# Designing a nanobody against a bacterial ferredoxin domain

How does a binder grip a surface where helices, strands and loops meet, and where greasy side chains lie beside charged ones? Burying the first kind is favorable, but burying a charge or a polar backbone group costs energy unless it finds a partner. That is the problem posed by our target, a (2Fe-2S) ferredoxin domain-containing protein from Galactobacillus timonensis.

Target sequence: MINVEICIGSACYVKGSSRIVEIMKEMVADHHWEDRVSLKGAFCMKACQAGMGLGVRVNGELLDGVTLENARSLVEAKVQELMV

Starting nanobody: EVQLVESGGGVVQPGGSLRLSCAASGFTSSRSIMYWYRQAAGIERELIASIDSSGGPYYVKSVKGRFTISRDNSENTMYLQMNSLRAEDTGLYYCAKLVFDDSGQIDLNKDTFEYWGQGTLVTVSS

Co-folded model of the target and the binder:
Amino acid sequence: MINVEICIGSACYVKGSSRIVEIMKEMVADHHWEDRVSLKGAFCMKACQAGMGLGVRVNGELLDGVTLENARSLVEAKVQELMV
Amino acid sequence: EVQLVESGGGVVQPGGSLRLSCAASGFTSSRSIMYWYRQAAGIERELIASIDSSGGPYYVKSVKGRFTISRDNSENTMYLQMNSLRAEDTGLYYCAKLVFDDSGQIDLNKDTFEYWGQGTLVTVSS
């Protein structure tokens, strides 16, 4: 089970995390990953304070530079790398 | 039984004020984030303000300085004080609540992790 965590903090959610949640759900459905990928909302990851983009973690690794435009690609690549 | 009930909507002239309330019941979790959304006719619902359990507020630019979100944890009630209202503030105002599990996470795969009220109508007209 691969864990994808999305920041649901007050600032992050207003800045775009709600759209990221929608994108991640579409990604999971498109790949039929419902039994392999766990989507979790998590409180504040400090990513937006640290300038690392929107807060997204994959198996605990905070992804750098996440935007609405690249979120799907970055997470897809990371999840596929972790699948064995 | 989880329930969110908004109140305080009405008709007001431009420049006027309203205070909205959102009473939450049936929740047992100690940690949550609460939101105010609004929806004008023909437009997607938009987030306008949020507040976490520790009282840290956040506002979008269009309402910052005019609206104040607050939360009474002892009564599990959220408020939105709206001042200097404008015609573009007209819409249906919803409260929403996200509830975290024991590990401080929300399971986004579940059918329901976000709870919504039915809305209270705010009309700003001359």

Every structure and binding outcome here is computed rather than measured. Numbering runs sequentially along each chain and follows no antibody scheme. Substitutions are always in the binder, whose recognition loops are CDR1, CDR2 and CDR3. Each design is built on and compared with the reference, the best design so far. At first this is the starting nanobody, which cannot be placed reliably on the target.

1. What happens when I33L/S50R/L108V/F113L alters all three loops? Prediction: binding is reduced. Three hydrophobic side chains change shape, and a small CDR2 serine becomes a long, charged arginine. Neither version has a dependable pose, so contacts cannot tell us which substitution matters.

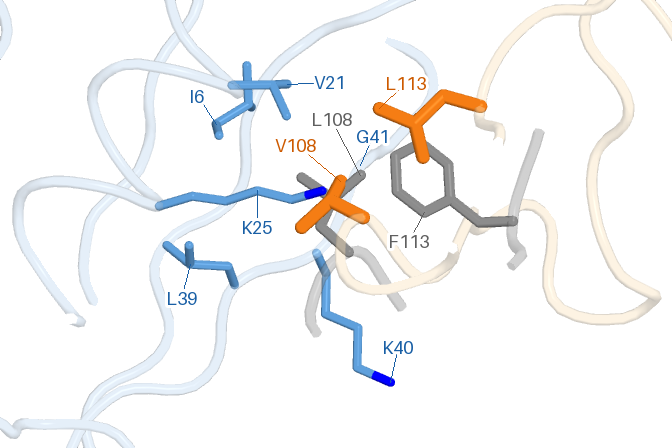
L108V/F113L near target V21, K25 and L39, with old side chains gray, new ones orange and target residues blue. Throughout, dashed lines are the polar contacts of just the one model drawn; the text counts only contacts that most of the models share.

2. What does F113Y do in CDR3? Prediction: binding is essentially unchanged. Tyrosine keeps the aromatic ring and adds a hydroxyl capable of hydrogen bonding, but the binder's placement stays uncertain. The substitution is not kept.

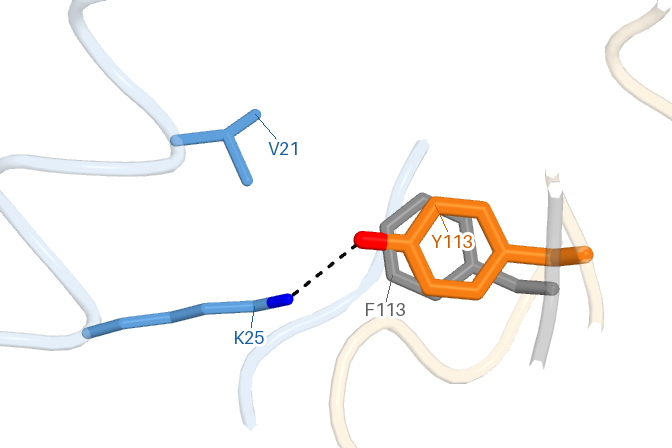
F113Y beside target V21 and K25.

3. How does CDR3 respond to G104S/L108E? Prediction: the modelled interaction gets weaker. Serine restricts a backbone that glycine leaves flexible, and glutamate puts a charge in place of hydrocarbon. Either could be costly, but we have no trustworthy contacts to decide between them.

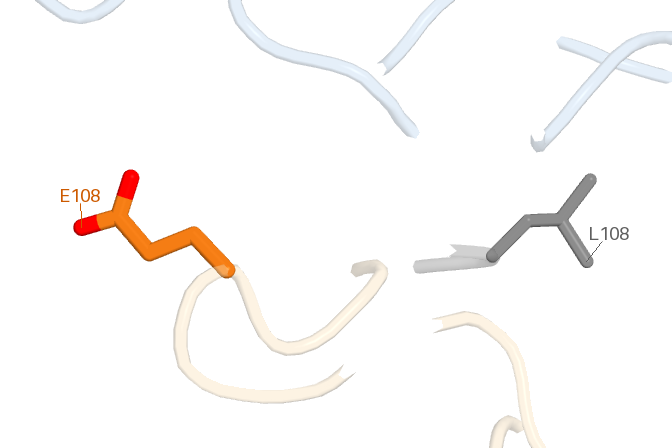
L108E, with the old binder laid onto the new pose and no target residue close enough to draw.

4. Suppose the only substitution is L108Y? Prediction: it is expected to reduce affinity. Although the pose remains unresolved, the effect belongs to a single CDR3 position. We can infer that leucine suits it better than a larger ring with a polar tip.

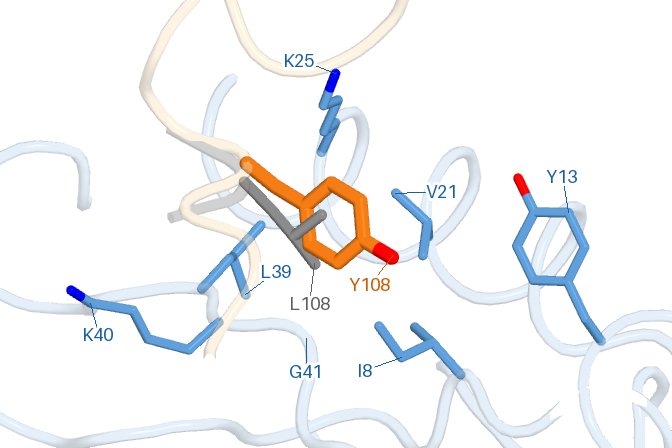
L108Y among target I8, Y13, V21, K25 and L39.

5. What follows from F113V? Prediction: binding is reduced. A short, branched side chain replaces the CDR3 ring. Since tyrosine is tolerated here, size or aromatic character may matter, though no reliable pose supports that reading.

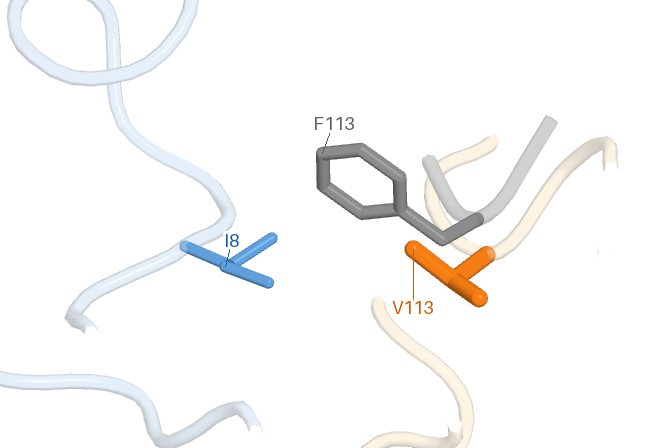
F113V near target I8, with the old binder laid onto the new pose.

6. Where does R31S/G56H/G104D/Q105H take us? Prediction: to a weaker modelled interaction. CDR1 loses a positive charge, glycines in CDR2 and CDR3 acquire side chains, and a CDR3 amide becomes an imidazole. With the binder still unplaced, the cause remains open.

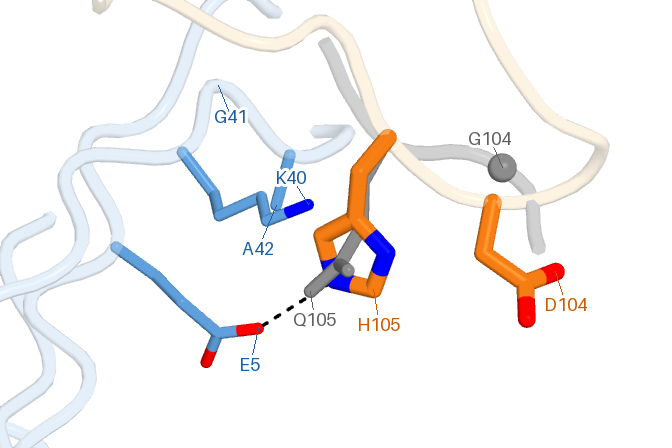
G104D/Q105H near target E5, K40, G41 and A42.

7. What if S50R/D107L shifts the binder's charge? Prediction: the pair is expected to reduce affinity. Adding arginine to CDR2 and removing aspartate from CDR3 both make the binder more positive. S50R now appears in two weaker designs, but never alone, and no dependable contacts explain either result.

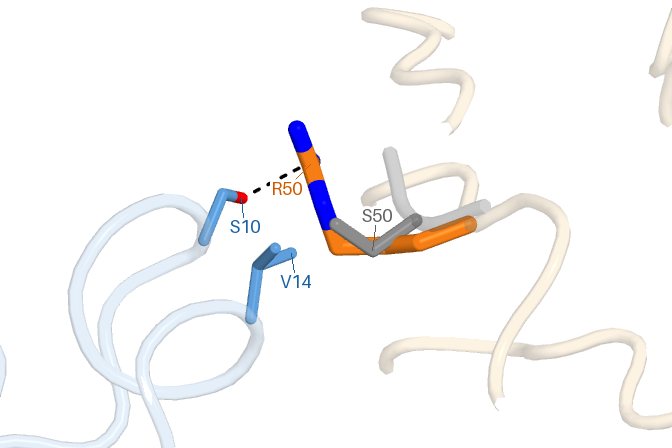
S50R beside target S10 and V14.

8. What comes of Y35G/D52G? Prediction: binding is reduced. CDR1 gives up an aromatic ring and CDR2 a carboxylate. Glycine offers little packing surface and loosens the backbone, which is a plausible cost, though the uncertain pose leaves it untested.

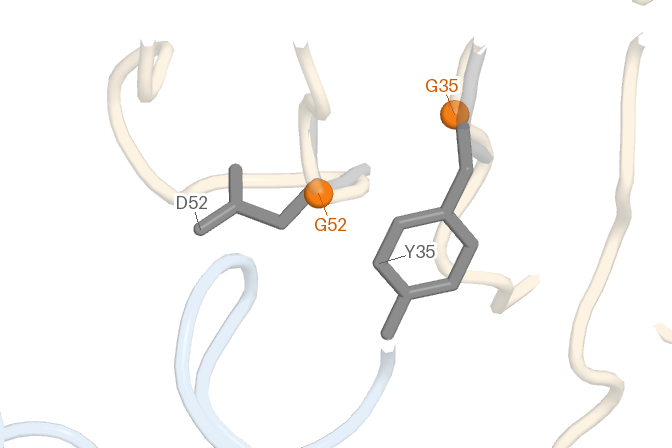
Y35G/D52G, with the old binder laid onto the new pose and no target residue within drawing range.

9. Does Y58R make a difference? Prediction: binding is about the same. Exchanging this CDR2 ring for a flexible, positive side chain does not settle the binder on the target. The starting nanobody is still the reference.

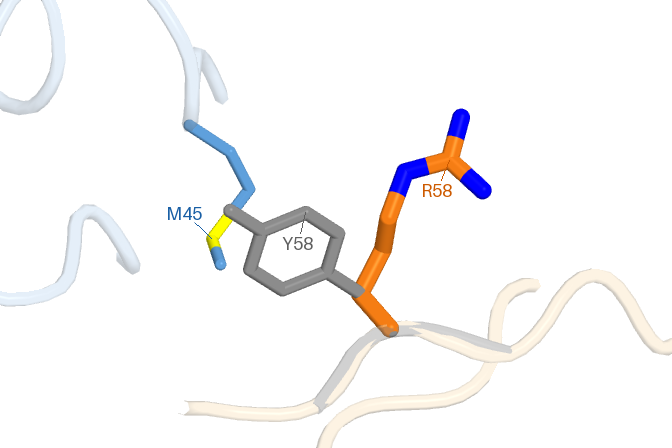
Y58R near target M45, with the old binder laid onto the new pose.

10. And I33V/S50D? Prediction: the modelled interaction is roughly unchanged in strength. Contacts can now be described, however: V33 in CDR1 rests against target F43, while D50 in CDR2 only grazes target G9. A more definite pose need not mean better predicted binding, and neither substitution is carried forward.

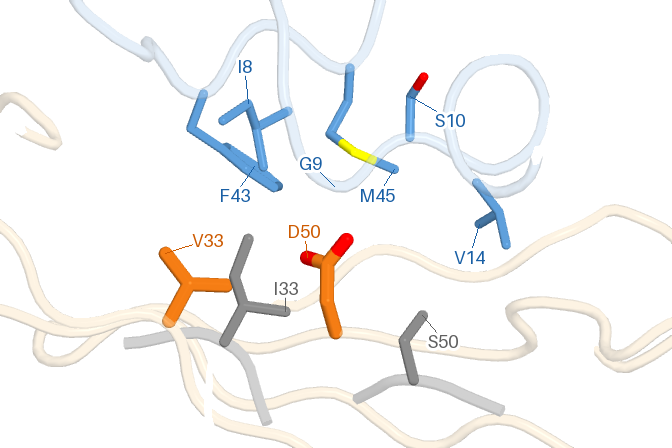
I33V/S50D with target I8, G9, S10 and F43.

11. What should we expect from R31I/F113Y? Prediction: binding is improved. Where the reference has no settled position, this design lays I31 of CDR1 against target F43, and Y113 of CDR3 hydrogen-bonds to target K25. Isoleucine offers a nonpolar face to the target's ring, while tyrosine brings a hydroxyl that phenylalanine lacks. Because F113Y alone makes little difference, R31I seems to matter, either by itself or together with the tyrosine. This design becomes the reference.

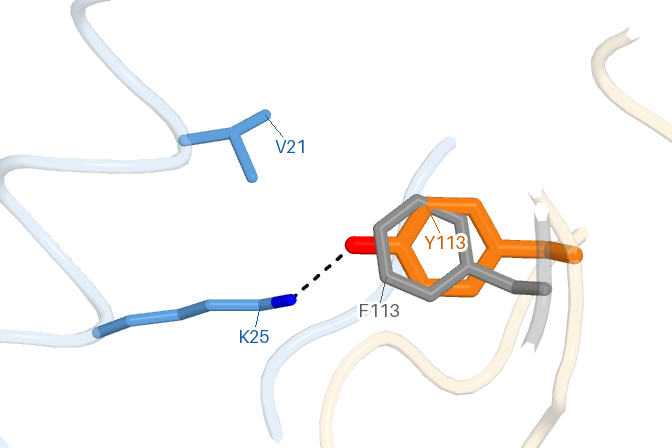
F113Y with target V21 and K25.

12. How does the new reference take D52H/L108W? Prediction: the modelled interaction gets much weaker. In the reference, binder D52 lies against target F43. Binder L108 nestles among target V21, L39, K40 and G41, and its backbone hydrogen-bonds to that of target L39. After the substitutions, no reliable pose remains. Both new side chains are bulkier, so crowding is a reasonable inference, but we cannot divide the blame.

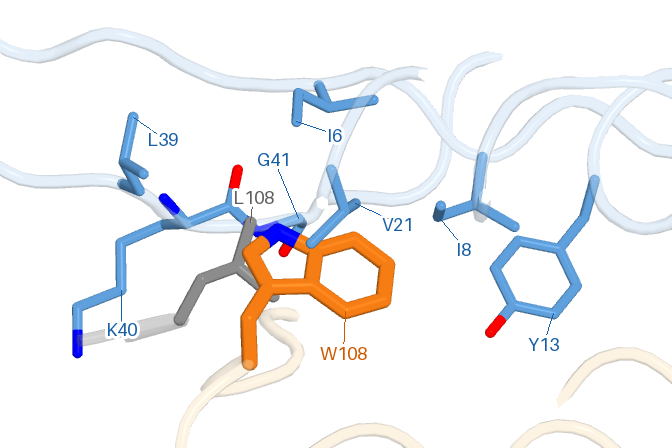
L108W among target I6, I8, Y13, V21 and L39.

13. What is the effect of S50V/S53Y/G104T/L108I? Prediction: binding is greatly reduced. Beforehand, binder S50 touches target S10 and hydrogen-bonds to its backbone, binder S53 brushes target F43, and binder G104 pairs backbone to backbone with that same phenylalanine. Afterwards the placement is lost. Valine lacks serine's hydroxyl, tyrosine adds bulk, threonine constrains the backbone, and isoleucine branches closer to the main chain than the well-seated L108. Any of these could contribute.

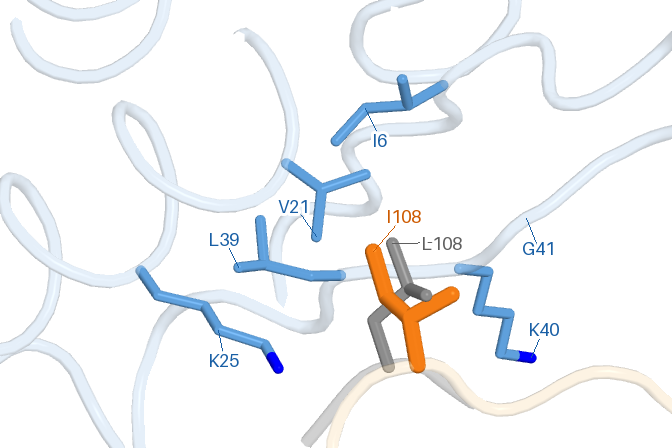
L108I near target I6, V21, K25 and L39.

14. How does D52Y/F100E/D101S/Y113Q fare? Prediction: it is expected to reduce affinity sharply. In the reference, F100 of CDR3 covers target I8, A42 and F43, a nonpolar patch where glutamate would probably be unwelcome. The design also replaces binder D52, which meets target F43, and binder Y113, the partner of target K25. Binder D101 has no lasting contact to lose. The new design has no dependable pose, and no single cause is isolated.

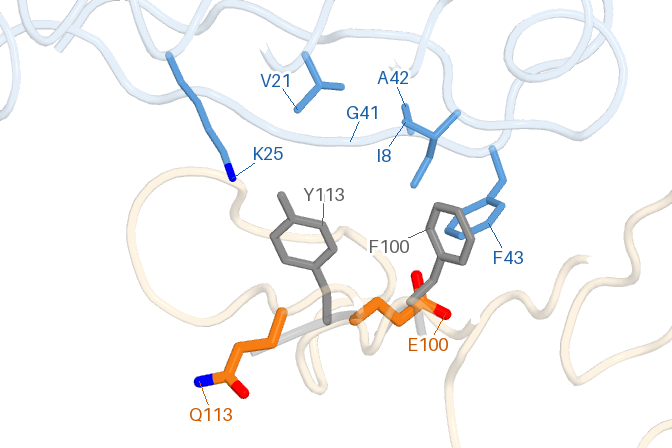
F100E/Y113Q with target I8, K25, A42 and F43.

15. What about S54D/Y58G/F100L/N109L? Prediction: binding is reduced. Binder Y58 spans target S10, A11, V14 and K15, whereas glycine holds none of them. Binder L100 only skims target F43, leaving the rest of the phenylalanine's patch. Elsewhere, binder I31 and D52 lose target F43, and binder I33 lets go of target G9. Position 54 makes no steady contact either way. There are gains in CDR3: L109 reaches target V28 as well as L39, D101 forms a salt bridge with target K40, and Q105 leans on that lysine. Apparently these do not repay the losses, and the reference stands.

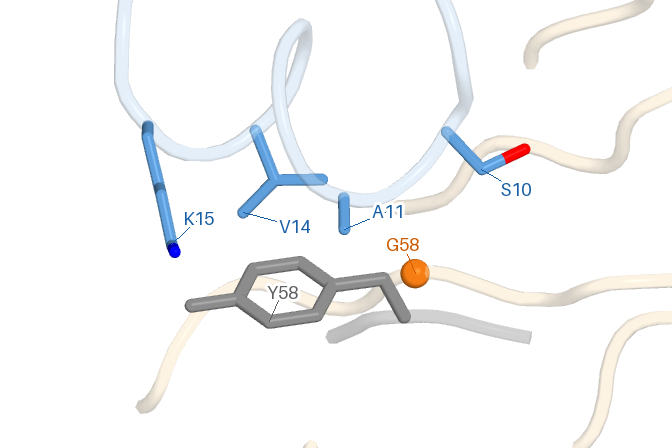
Y58G beside target S10, A11, V14 and K15.

16. What does N109L do by itself? Prediction: it is expected to enhance affinity. Asparagine contacts only target L39, while leucine bridges that strand residue and target V28 on a helix. A hydrocarbon side chain plausibly suits these nonpolar neighbors better than an amide. Binder Y113 also settles against target K25, while binder Y58 loses touch with target K15. So a useful substitution can hide inside a weaker design, as this one does in design 15. N109L joins the reference.

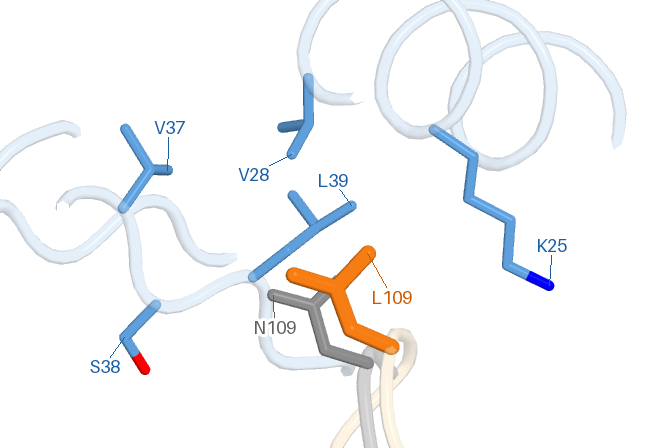
N109L near target K25, V28, V37 and L39.

17. Which way does Y35I/G56N/Y58A/Q105L move things? Prediction: the modelled interaction gets stronger. In CDR1, I35 keeps the tyrosine's contact with target Y13. In CDR2, G56 hardly reaches target S10, but N56 makes a backbone hydrogen bond to it and rests on target M45. Binder A58 still meets target A11 and V14, suggesting that a methyl group is enough there. In CDR3, position 105 trades a hydrogen bond to target E5 for packing on target A42, and Y113 loses its packing against target K25. Better nonpolar fit and the new hydrogen bond may explain the gain, but no substitution can claim it alone. All four enter the reference.

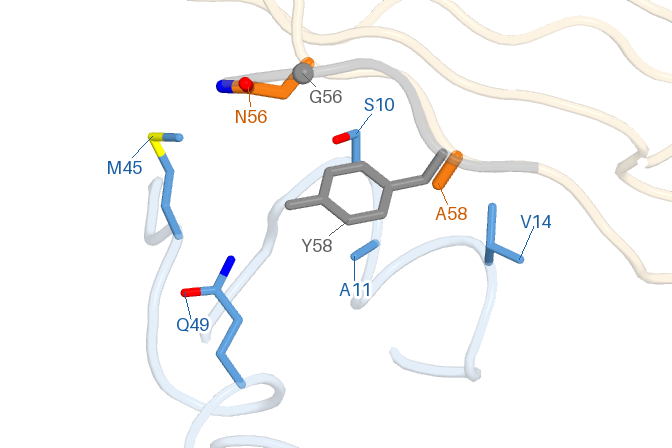
G56N/Y58A with target S10, A11, V14 and M45.

18. What results from I33V/P57A/A58G/I106V? Prediction: binding is reduced. Binder I33 contacts target I8, G9 and F43, but the shorter valine retains only the phenylalanine. Binder G58 merely brushes target S10, A11 and V14, where alanine sits against the latter two. Position 57 grazes target S10 before and after, and binder V106 keeps the backbone hydrogen bond to target G41 while adding some packing there. Thinner contact at positions 33 and 58 is the likeliest explanation, though neither is tested separately. The reference is retained.

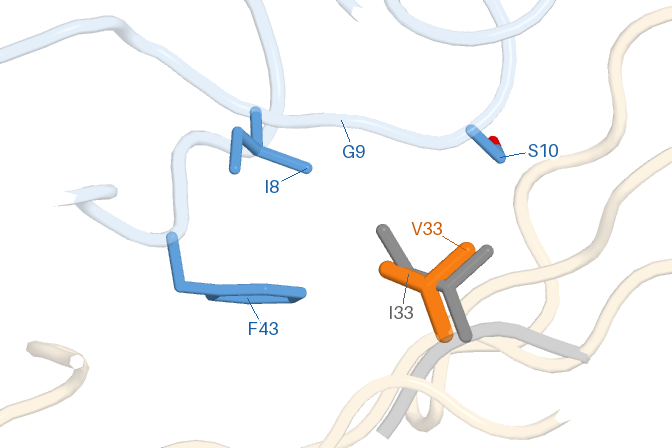
I33V beside target I8, G9, S10 and F43.

The best design overall is design 17, which carries R31I/Y35I/G56N/Y58A/Q105L/N109L/F113Y. Its predicted binding is greatly improved over the start, although confidence in its modelled interface is only moderate.

Final sequence: EVQLVESGGGVVQPGGSLRLSCAASGFTSSISIMIWYRQAAGIERELIASIDSSGNPAYVKSVKGRFTISRDNSENTMYLQMNSLRAEDTGLYYCAKLVFDDSGLIDLLKDTYEYWGQGTLVTVSS

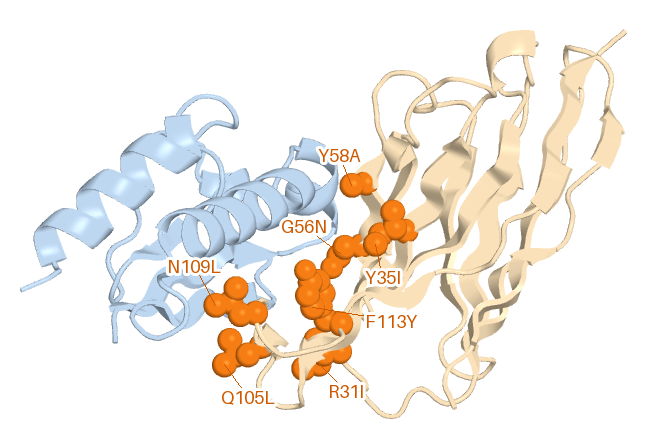
The whole final complex, with the target pale blue, the binder pale orange and side chains that differ from the start as orange spheres.

What, then, does this target want from a binder? The predictions favor nonpolar cover around target F43, supplied by isoleucines at binder positions 31 and 33 and phenylalanine at 100, with binder D52 alongside. They favor leucines in CDR3: L105 on target A42, L108 between target V21 and L39, and L109 across target V28 and L39. On the helical patch formed by target A11, Y13 and V14, aliphatic side chains serve, namely binder I35, A58, L98 and framework L47.

The favored model also satisfies polar groups. Binder G104, I106 and L108 pair their backbones with target F43, G41 and L39, much as neighboring strands do in a sheet. Binder S50 and N56 hydrogen-bond to target S10, and binder Y113 to target K25.

What should be avoided? The predictions argue against replacing binder L108, since every design that does so fares worse, though only tyrosine is tested alone. They also disfavor a small aliphatic residue at 113. More tentatively, because the evidence comes from combined substitutions, they favor leaving binder D52, F100 and G104 in place, keeping the full reach of isoleucine at 33, and retaining at least a methyl group at 58.